# Substitutions in a nanobody directed at a Frankiaceae DUF222 protein

Target, a DUF222 domain-containing protein from Frankiaceae: MHTNSRPDVETVETLLCKARRHGAGAPELARHRPDLVDLLNPPDGTSPKARALLAERIIRAAIDRLDPPADQAMRTLFGLTADTRRKSVAYRRDEAAYLMSITPGAFRRPHREGSMILDIAFEIVTADCPQR

Starting nanobody: QVQLQESGGGLVQAGGSLRLSCAASGRIDDNTIFGWFRQAPGTEREFVAAIRVSNGKTYYADSVKGRFTISIDKAKNTVYLQMNSLKPEDTAVYYCAAIVGLSSGTVERYWGQGTQVTVSS

Predicted starting complex, target first:
């Protein structure tokens, strides 16, 4: 049996929550969340930029497995659309709430935002590793 | 607080089946994920399966896909793990967990005491 060295789901969820502040695009991850990049794509001698690109791809693939409208809301929250890249977290939350047809206050409740981020973490730890 | 009690473990021959149960007491809400984890001697605890209460979405480790099925009876607050086509490599203590993600970036996680599953040749 091949030993699974996948990251702990709690650690993934925690670092994803922190990544909301600046977004999960590769430049933002490389600059602000090298800890999340290292967790998802351990250092192997390749460039930090290449490792951050793979980390973004892993996060996008996990978000793509969520049911609508959660997939759209989470791409927006993590700044993974052209319209949301480099926007504030407050702006991105408002847009994500709009996509969910709820108020920004309701979106921030643990059973909404927190629950969706936990789902992303589970998708990451159960998914096949992206190629390249 | 959530308290969890596993049952249904035991000794079974390879190729056999077992059904584990996890009875939950205390407050359970829809944002809870129930999970099964297992630990064999000398190894790290590993994820087996999980189910989200609100929509029934399931997650499985690669090593158990197609053989194990997680399900929930919401009325009884009980989670099940049906284990078919058991292999000696499935031998472990199986732990039930209730996991709640928080916007603060932390989780609340509650564990049962575990139930032994032993698969013999």
């Amino acid at each position: 049996m091949h030993t699974n060295s996948r990251p702990d789901v709690e650690t993934v969820e925690t670092l994803l929550c922190k990544a909301r502040r600046h977004g999960a695009g590769a430049p933002e991850l490389a600059r602000h969340r090298p800890d999340l990049v290292d967790l998802l794509n351990p250092p192997d001698g390749t460039s930090p930029k290449a490792r951050a690109l793979l980390a973004e791809r892993i996060i996008r693939a996990a978000i793509d497995r969520l049911d609508p409208p959660a997939d759209q809301a989470m791409r927006t929250l993590f700044g993974l659309t052209a319209d949301t890249r480099r926007k504030s977290v407050a702006y991105r939350r408002d847009e994500a709430a709009y996509l969910m047809s709820i108020t920004p206050g309701a979106f921030r409740r643990p059973h909404r935002e927190g629950s969706m981020i936990l789902d992303i973490a589970f998708e990451i730890v159960t998914a096949d590793c992206p190629q390249r | 607080q959530v308290q969890l009690q596993e049952s249904g473990g035991g000794l079974v021959q390879a190729g056999g089946s077992l059904r584990l149960s996890c009875a939950a007491s205390g407050r359970i809400d829809d944002n809870t994920i129930f999970g099964w984890f297992r630990q064999a001697p000398g190894t790290e605890r590993e994820f087996v399966a999980a189910i989200r209460v609100s929509n029934g979405k399931t997650y499985y480790a690669d090593s158990v896909k197609g053989r194990f099925t997680i399900s929930i009876d919401k009325a009884k607050n009980t989670v099940y793990l049906q284990m078919n086509s058991l292999k000696p490599e499935d031998t472990a203590v199986y732990y039930c967990a209730a996991i709640v993600g928080l916007s603060s970036g932390t989780v609340e996680r509650y564990w049962g005491q575990g139930t032994q599953v032993t698969v013999s040749s």

The site is largely helical. The target's L118 and F122 form a hydrophobic center, covered by the binder's I33, F47, A50, Y59 and I99. Around it, the target's acidic D119, E123 and E10 pair with the binder's R52, K57 and R109, respectively. All structures and binding effects described here are computed, and none is measured.

Numbering is sequential along each chain and follows no antibody scheme. Substituted residues always belong to the binder, and each mutant is built from, and compared with, the best design so far.

## K57N and T106R

K57, in CDR2, forms a salt bridge with target E123 and a hydrogen bond to the target's R65 backbone; T106, in CDR3, grazes target E13. With both substitutions, predicted affinity falls sharply. No reliable pose emerges, so the lost salt bridge is only a plausible cause.

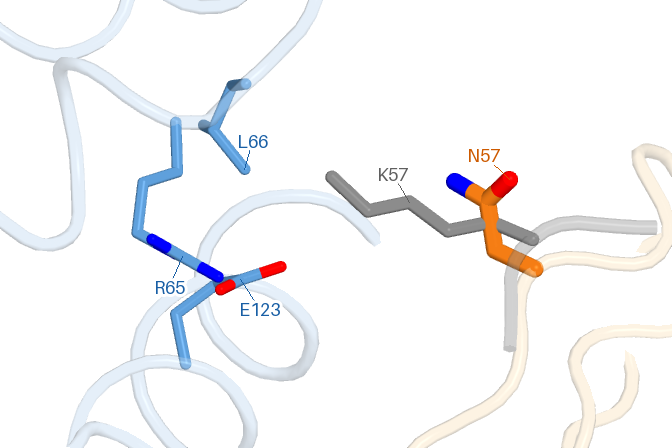
K57N near target R65, L66 and E123, with the old side chain gray, the new one orange and target residues blue. Only one of the repeated predictions is pictured each time, with dashes for its possible hydrogen bonds; some don't hold up in repeat predictions, and the text doesn't count them.

## G101D and G105P

In CDR3, G101 lightly touches the target around G114, S115 and L118, while the G105 backbone hydrogen-bonds to target T14. Once these substitutions are made, the nanobody is predicted to bind more loosely. D101 meets target P110 and H111, but P105 makes no stable contact. Proline may distort the loop, or aspartate may be costly to desolvate.

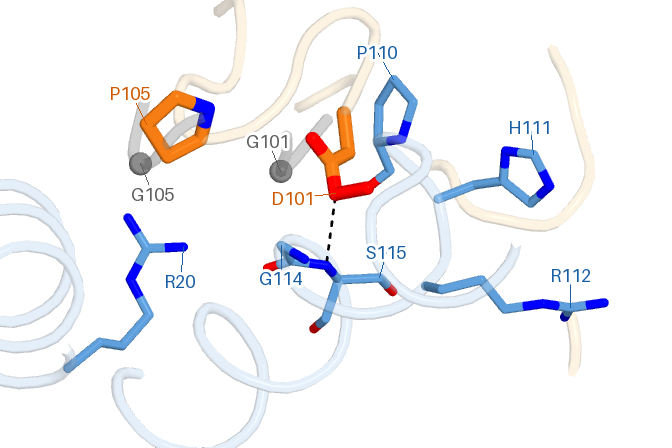
G101D and G105P near target R20, P110 and H111, with the old binder laid onto the new pose.

## G101P

Here the loosely touching G101 alone becomes proline. For this mutant, the computed verdict is favorable, and G101P is carried forward. The ring rests against target G114, S115 and L118, probably filling space that glycine leaves empty while stiffening the loop.

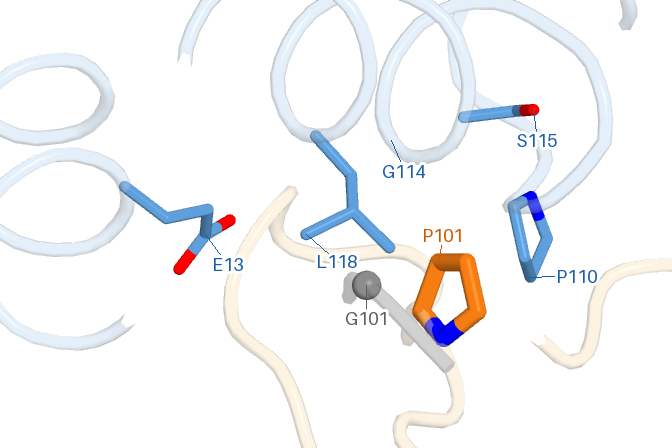
G101P beside target G114, S115 and L118.

## I33F and P101S

I33, in CDR1, lies against target L118 and F122, and P101 covers target G114, S115 and L118. As for this pair, modelled binding is about unchanged, and neither is kept. F33 additionally reaches target S115 and D119, whereas S101 makes only glancing contacts and binder R52 loses its hydrogen bonds to target S115. Gains and losses may cancel.

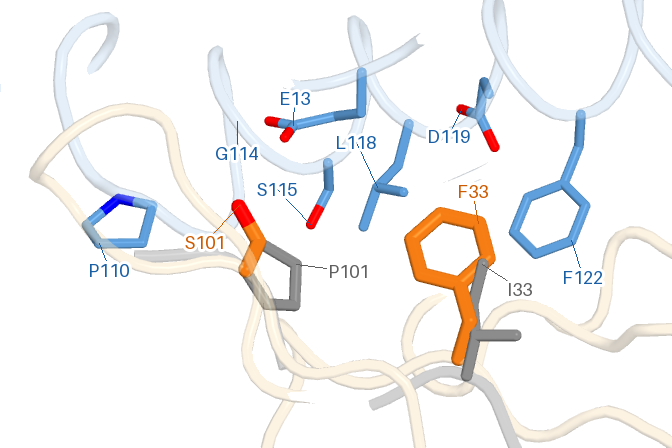
P101S and I33F near target S115, L118, D119 and F122.

## N31T

N31, in CDR1, rests on target H111. With threonine here, affinity is expected to decrease. T31 still touches H111, but binder P101 and S104 lose contacts with target S115 and R20, respectively, suggesting that the branched side chain shifts how CDR3 sits.

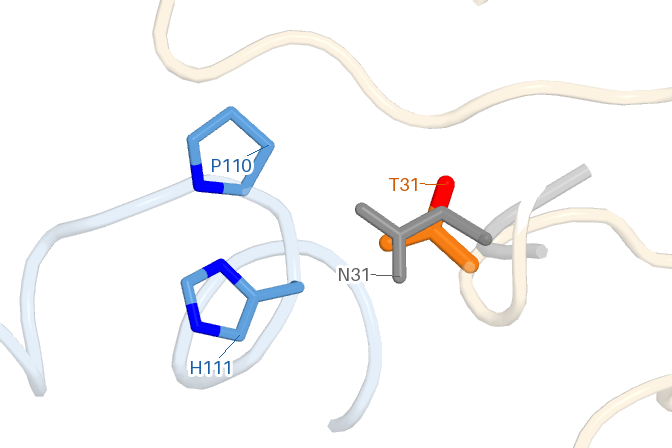
N31T beside target P110 and H111.

## N31Y and I99F

N31 touches target H111, and I99, in CDR3, touches target L118 and F122. Once both become aromatic, the nanobody is predicted to bind more tightly, and both substitutions are kept. Y31 stays on H111, F99 extends to target V9 and E10, and binder R109 gains a salt bridge with target E13. Broader packing probably helps, although neither substitution is isolated.

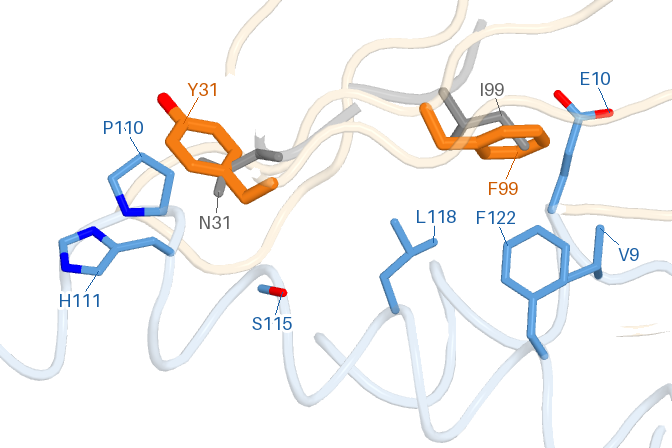
I99F and N31Y near target V9, E10, H111, L118 and F122.

## F99L and S103Y

F99 spans target V9, E10, L118 and F122, while S103, in CDR3, touches target P110. For this combination, the computed verdict is neutral, and neither is kept. L99 retains only F122, Y103 meets target R108, and binder K65 hydrogen-bonds to the target's T126 backbone. The new contacts may offset the lost ones.

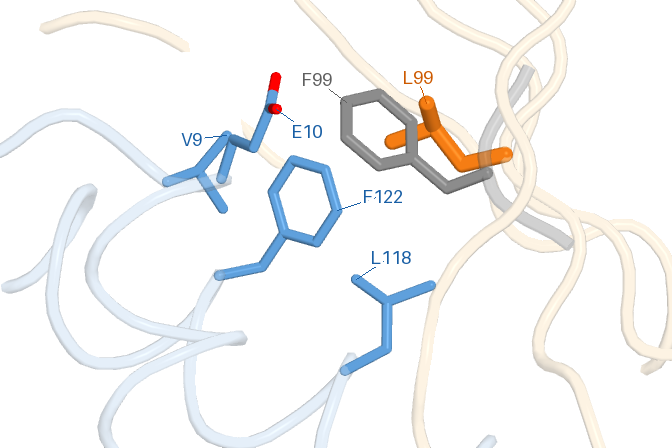
F99L among target V9, E10, L118 and F122.

## S103D and R109T

S103 lies on target P110; R109, late in CDR3, forms salt bridges with target E10 and E13 and a hydrogen bond with target T14. Regarding this pair, modelled binding is tighter, and both are carried forward. D103 stays on P110, and T109 packs against and hydrogen-bonds to E10. The contacts do not readily explain the gain, though exposed salt bridges often contribute little.

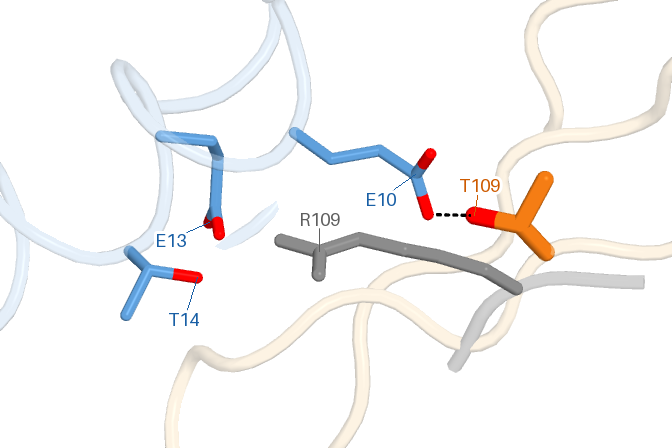
R109T beside target E10, E13 and T14.

## Y31D and F99I

Y31 now covers target P110 and H111, and F99 links target V9 and E10 to the hydrophobic center. If both rings are replaced, affinity is expected to drop steeply. D31 retains only H111, I99 retains only target L118 and F122, and binder D62 loses its salt bridge with target R6. Reduced packing at both positions is the likely cause.

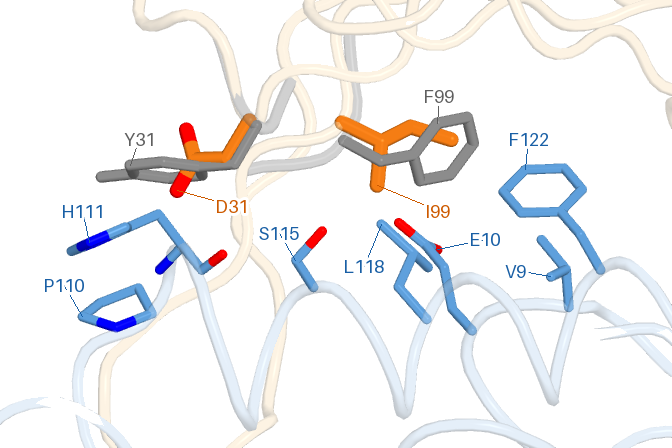
F99I and Y31D near target V9, E10, P110, H111 and F122.

## F99W

F99, lodged among target V9, E10, L118 and F122, becomes tryptophan. Once the ring is enlarged, predicted binding is looser. W99 gains a hydrogen bond to E10 but loses L118, suggesting that it is too bulky to sit against the hydrophobic center as phenylalanine does.

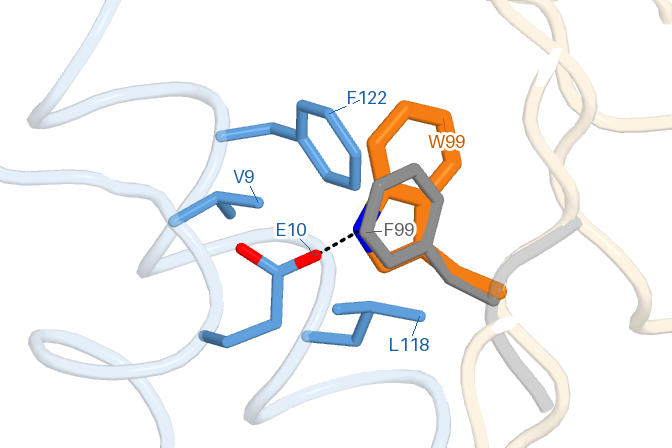
F99W among target V9, E10, L118 and F122.

## P101I and S104G

P101 contacts target P110, G114, S115 and L118, and the S104 backbone hydrogen-bonds to target R20. For these substitutions, the computed verdict is unfavorable. I101 gains target H111 but leaves P110 and L118, and G104 loses the R20 bond. Removing proline while adding glycine may also make the loop too flexible.

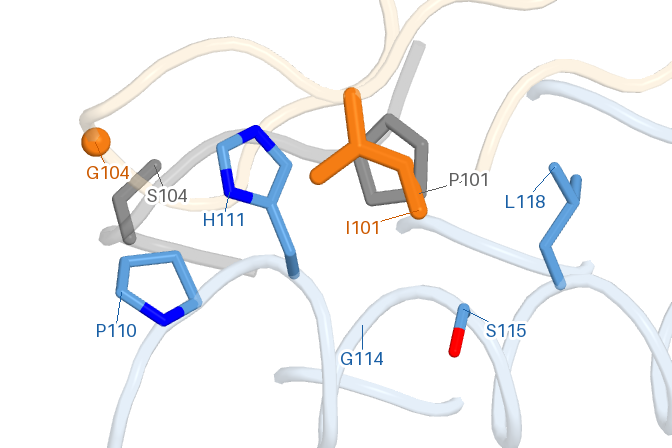
P101I and S104G near target P110, H111 and L118.

## I33V and L102P

I33 covers target L118 and F122, while L102, in CDR3, only brushes target P110. As for this mutant, modelled binding is much looser. Both new residues keep those partners, so their own contacts do not explain the drop. Binder S104 loses its bond to target R20, possibly because P102 strains the loop.

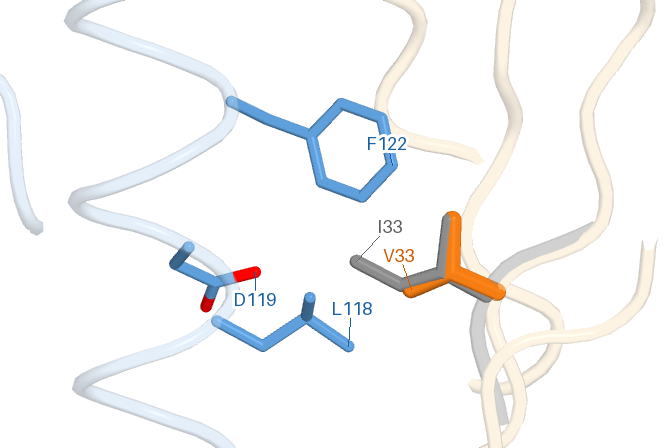
I33V beside target L118, D119 and F122.

## D103S and G105S

D103 rests on target P110, and G105 now skims target E13, C17 and R20. With serine at both positions, affinity is expected to stay about level, and neither is kept. S103 loosens its contact with P110, while S105 hydrogen-bonds to R20. Either the effects balance or both are small.

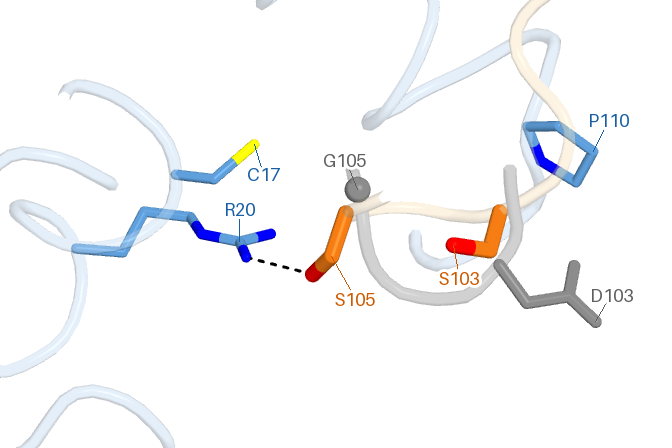
G105S and D103S near target C17, R20 and P110.

## F99M and G105M

F99 touches target V9, E10, L118 and F122, whereas G105 scarcely meets the surface. Once both become methionine, the nanobody is predicted to bind more loosely. M99 keeps the same partners and M105 reaches target C17, but binder D103 loses its packing against target P110. Bulk at 105 may displace the loop, or the flexible side chains may be costly to immobilize.

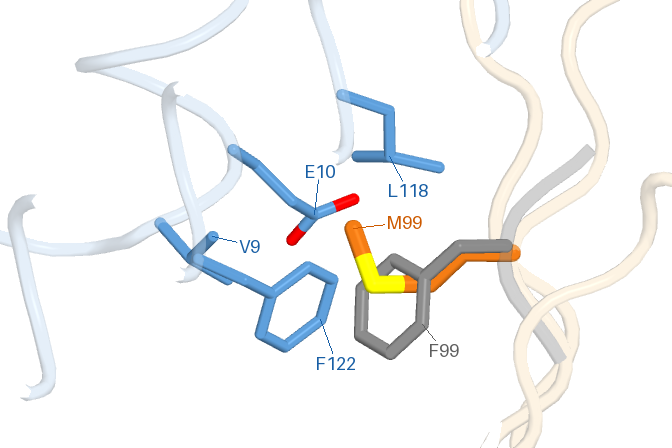
F99M among target V9, E10, L118 and F122.

## R52L and F99N

R52, in CDR2, pairs with target D119 and hydrogen-bonds to the target's S115 backbone; F99 lies against the hydrophobic center. For this pair, the computed verdict is strongly unfavorable, with no dependable pose. Placing a nonpolar group beside a charge and a polar group against a hydrophobic surface could each contribute.

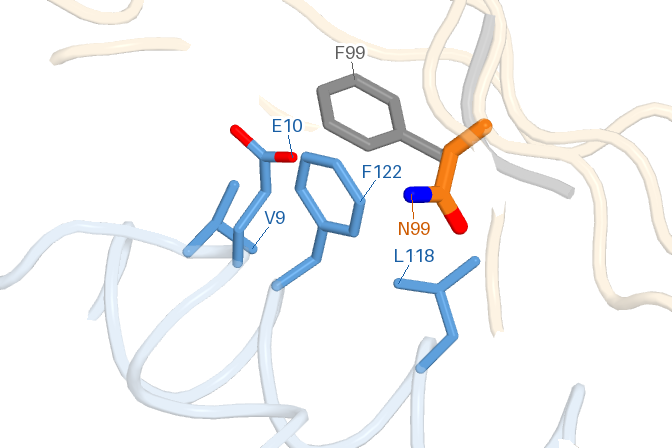
F99N near target V9, E10, L118 and F122, with the mutant laid onto the earlier design's pose.

## I33F and D103E

I33 contacts target L118 and F122, and D103 contacts target P110. Regarding these enlargements, modelled binding is looser. F33 again spreads to target S115 and D119, binder R52 and P101 lose contacts with S115, and E103 hardly reaches the target. Both F33 mutants disturb R52, which suggests crowding, although neither isolates its effect.

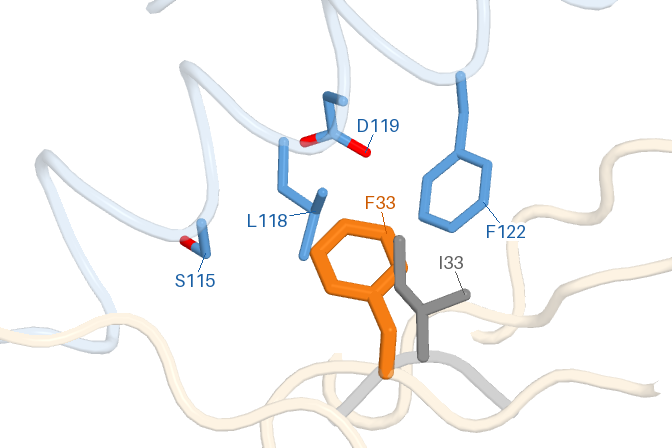
I33F beside target S115, L118, D119 and F122.

## F99L

Leucine alone replaces F99, which spans target V9, E10, L118 and F122. With this substitution, affinity is expected to remain about the same, and the best design so far retains F99. L99 touches only L118 and F122, and binder V107 gains contact with L118. An aromatic ring reaching V9 and E10 thus appears dispensable.

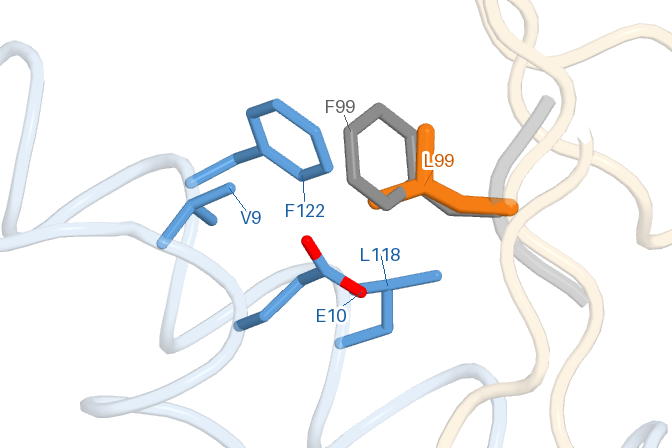
F99L among target V9, E10, L118 and F122.

## Y59D and V107T

Y59, in CDR2, hydrogen-bonds to target D119 and lies against target F122 and E123; V107, in CDR3, touches target E13. Once both are replaced, predicted binding is far weaker, and no trustworthy pose remains. D59 probably sacrifices packing and brings a negative charge toward the target's acids, though V107T may contribute.

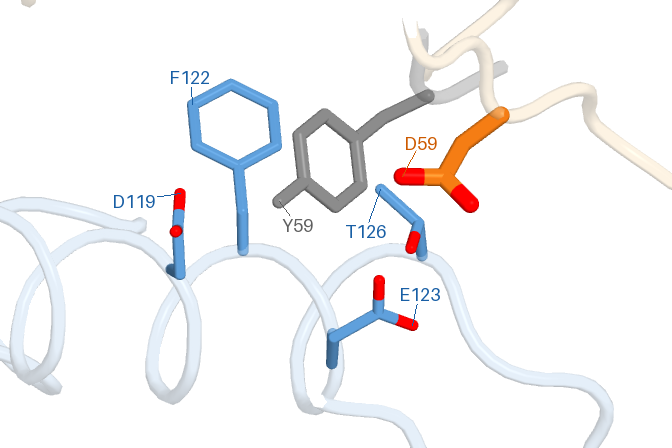
Y59D near target D119, F122, E123 and T126.

## What the target wants from a binder

The best design overall carries N31Y, I99F, G101P, S103D and R109T, and is predicted to bind far better than the starting nanobody.

Final sequence: QVQLQESGGGLVQAGGSLRLSCAASGRIDDYTIFGWFRQAPGTEREFVAAIRVSNGKTYYADSVKGRFTISIDKAKNTVYLQMNSLKPEDTAVYYCAAFVPLDSGTVETYWGQGTQVTVSS

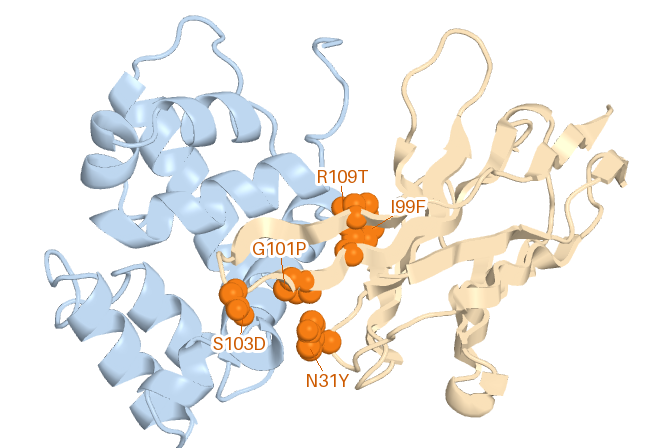
The final complex, with the target pale blue, the binder pale orange and side chains that differ from the start as orange spheres.

The predictions favor hydrophobic cover over target L118 and F122, supplied by binder I33, F47, A50, Y59 and position 99, where phenylalanine or leucine suits better than tryptophan. Proline is favored at binder position 101, against target G114, S115 and L118. Binder Y31 and D103 near target P110, and T109 at target E10, are supported only through paired substitutions.

The predictions also favor keeping binder R52, K57 and Y59 as positive or hydrogen-bonding partners for target D119 and E123, again on paired evidence. They argue against threonine at binder position 31 and, less directly, against aspartate at 31 or 59, a small polar residue at 99, proline at 102 or 105, and changes that break the bond between the binder's S104 backbone and target R20.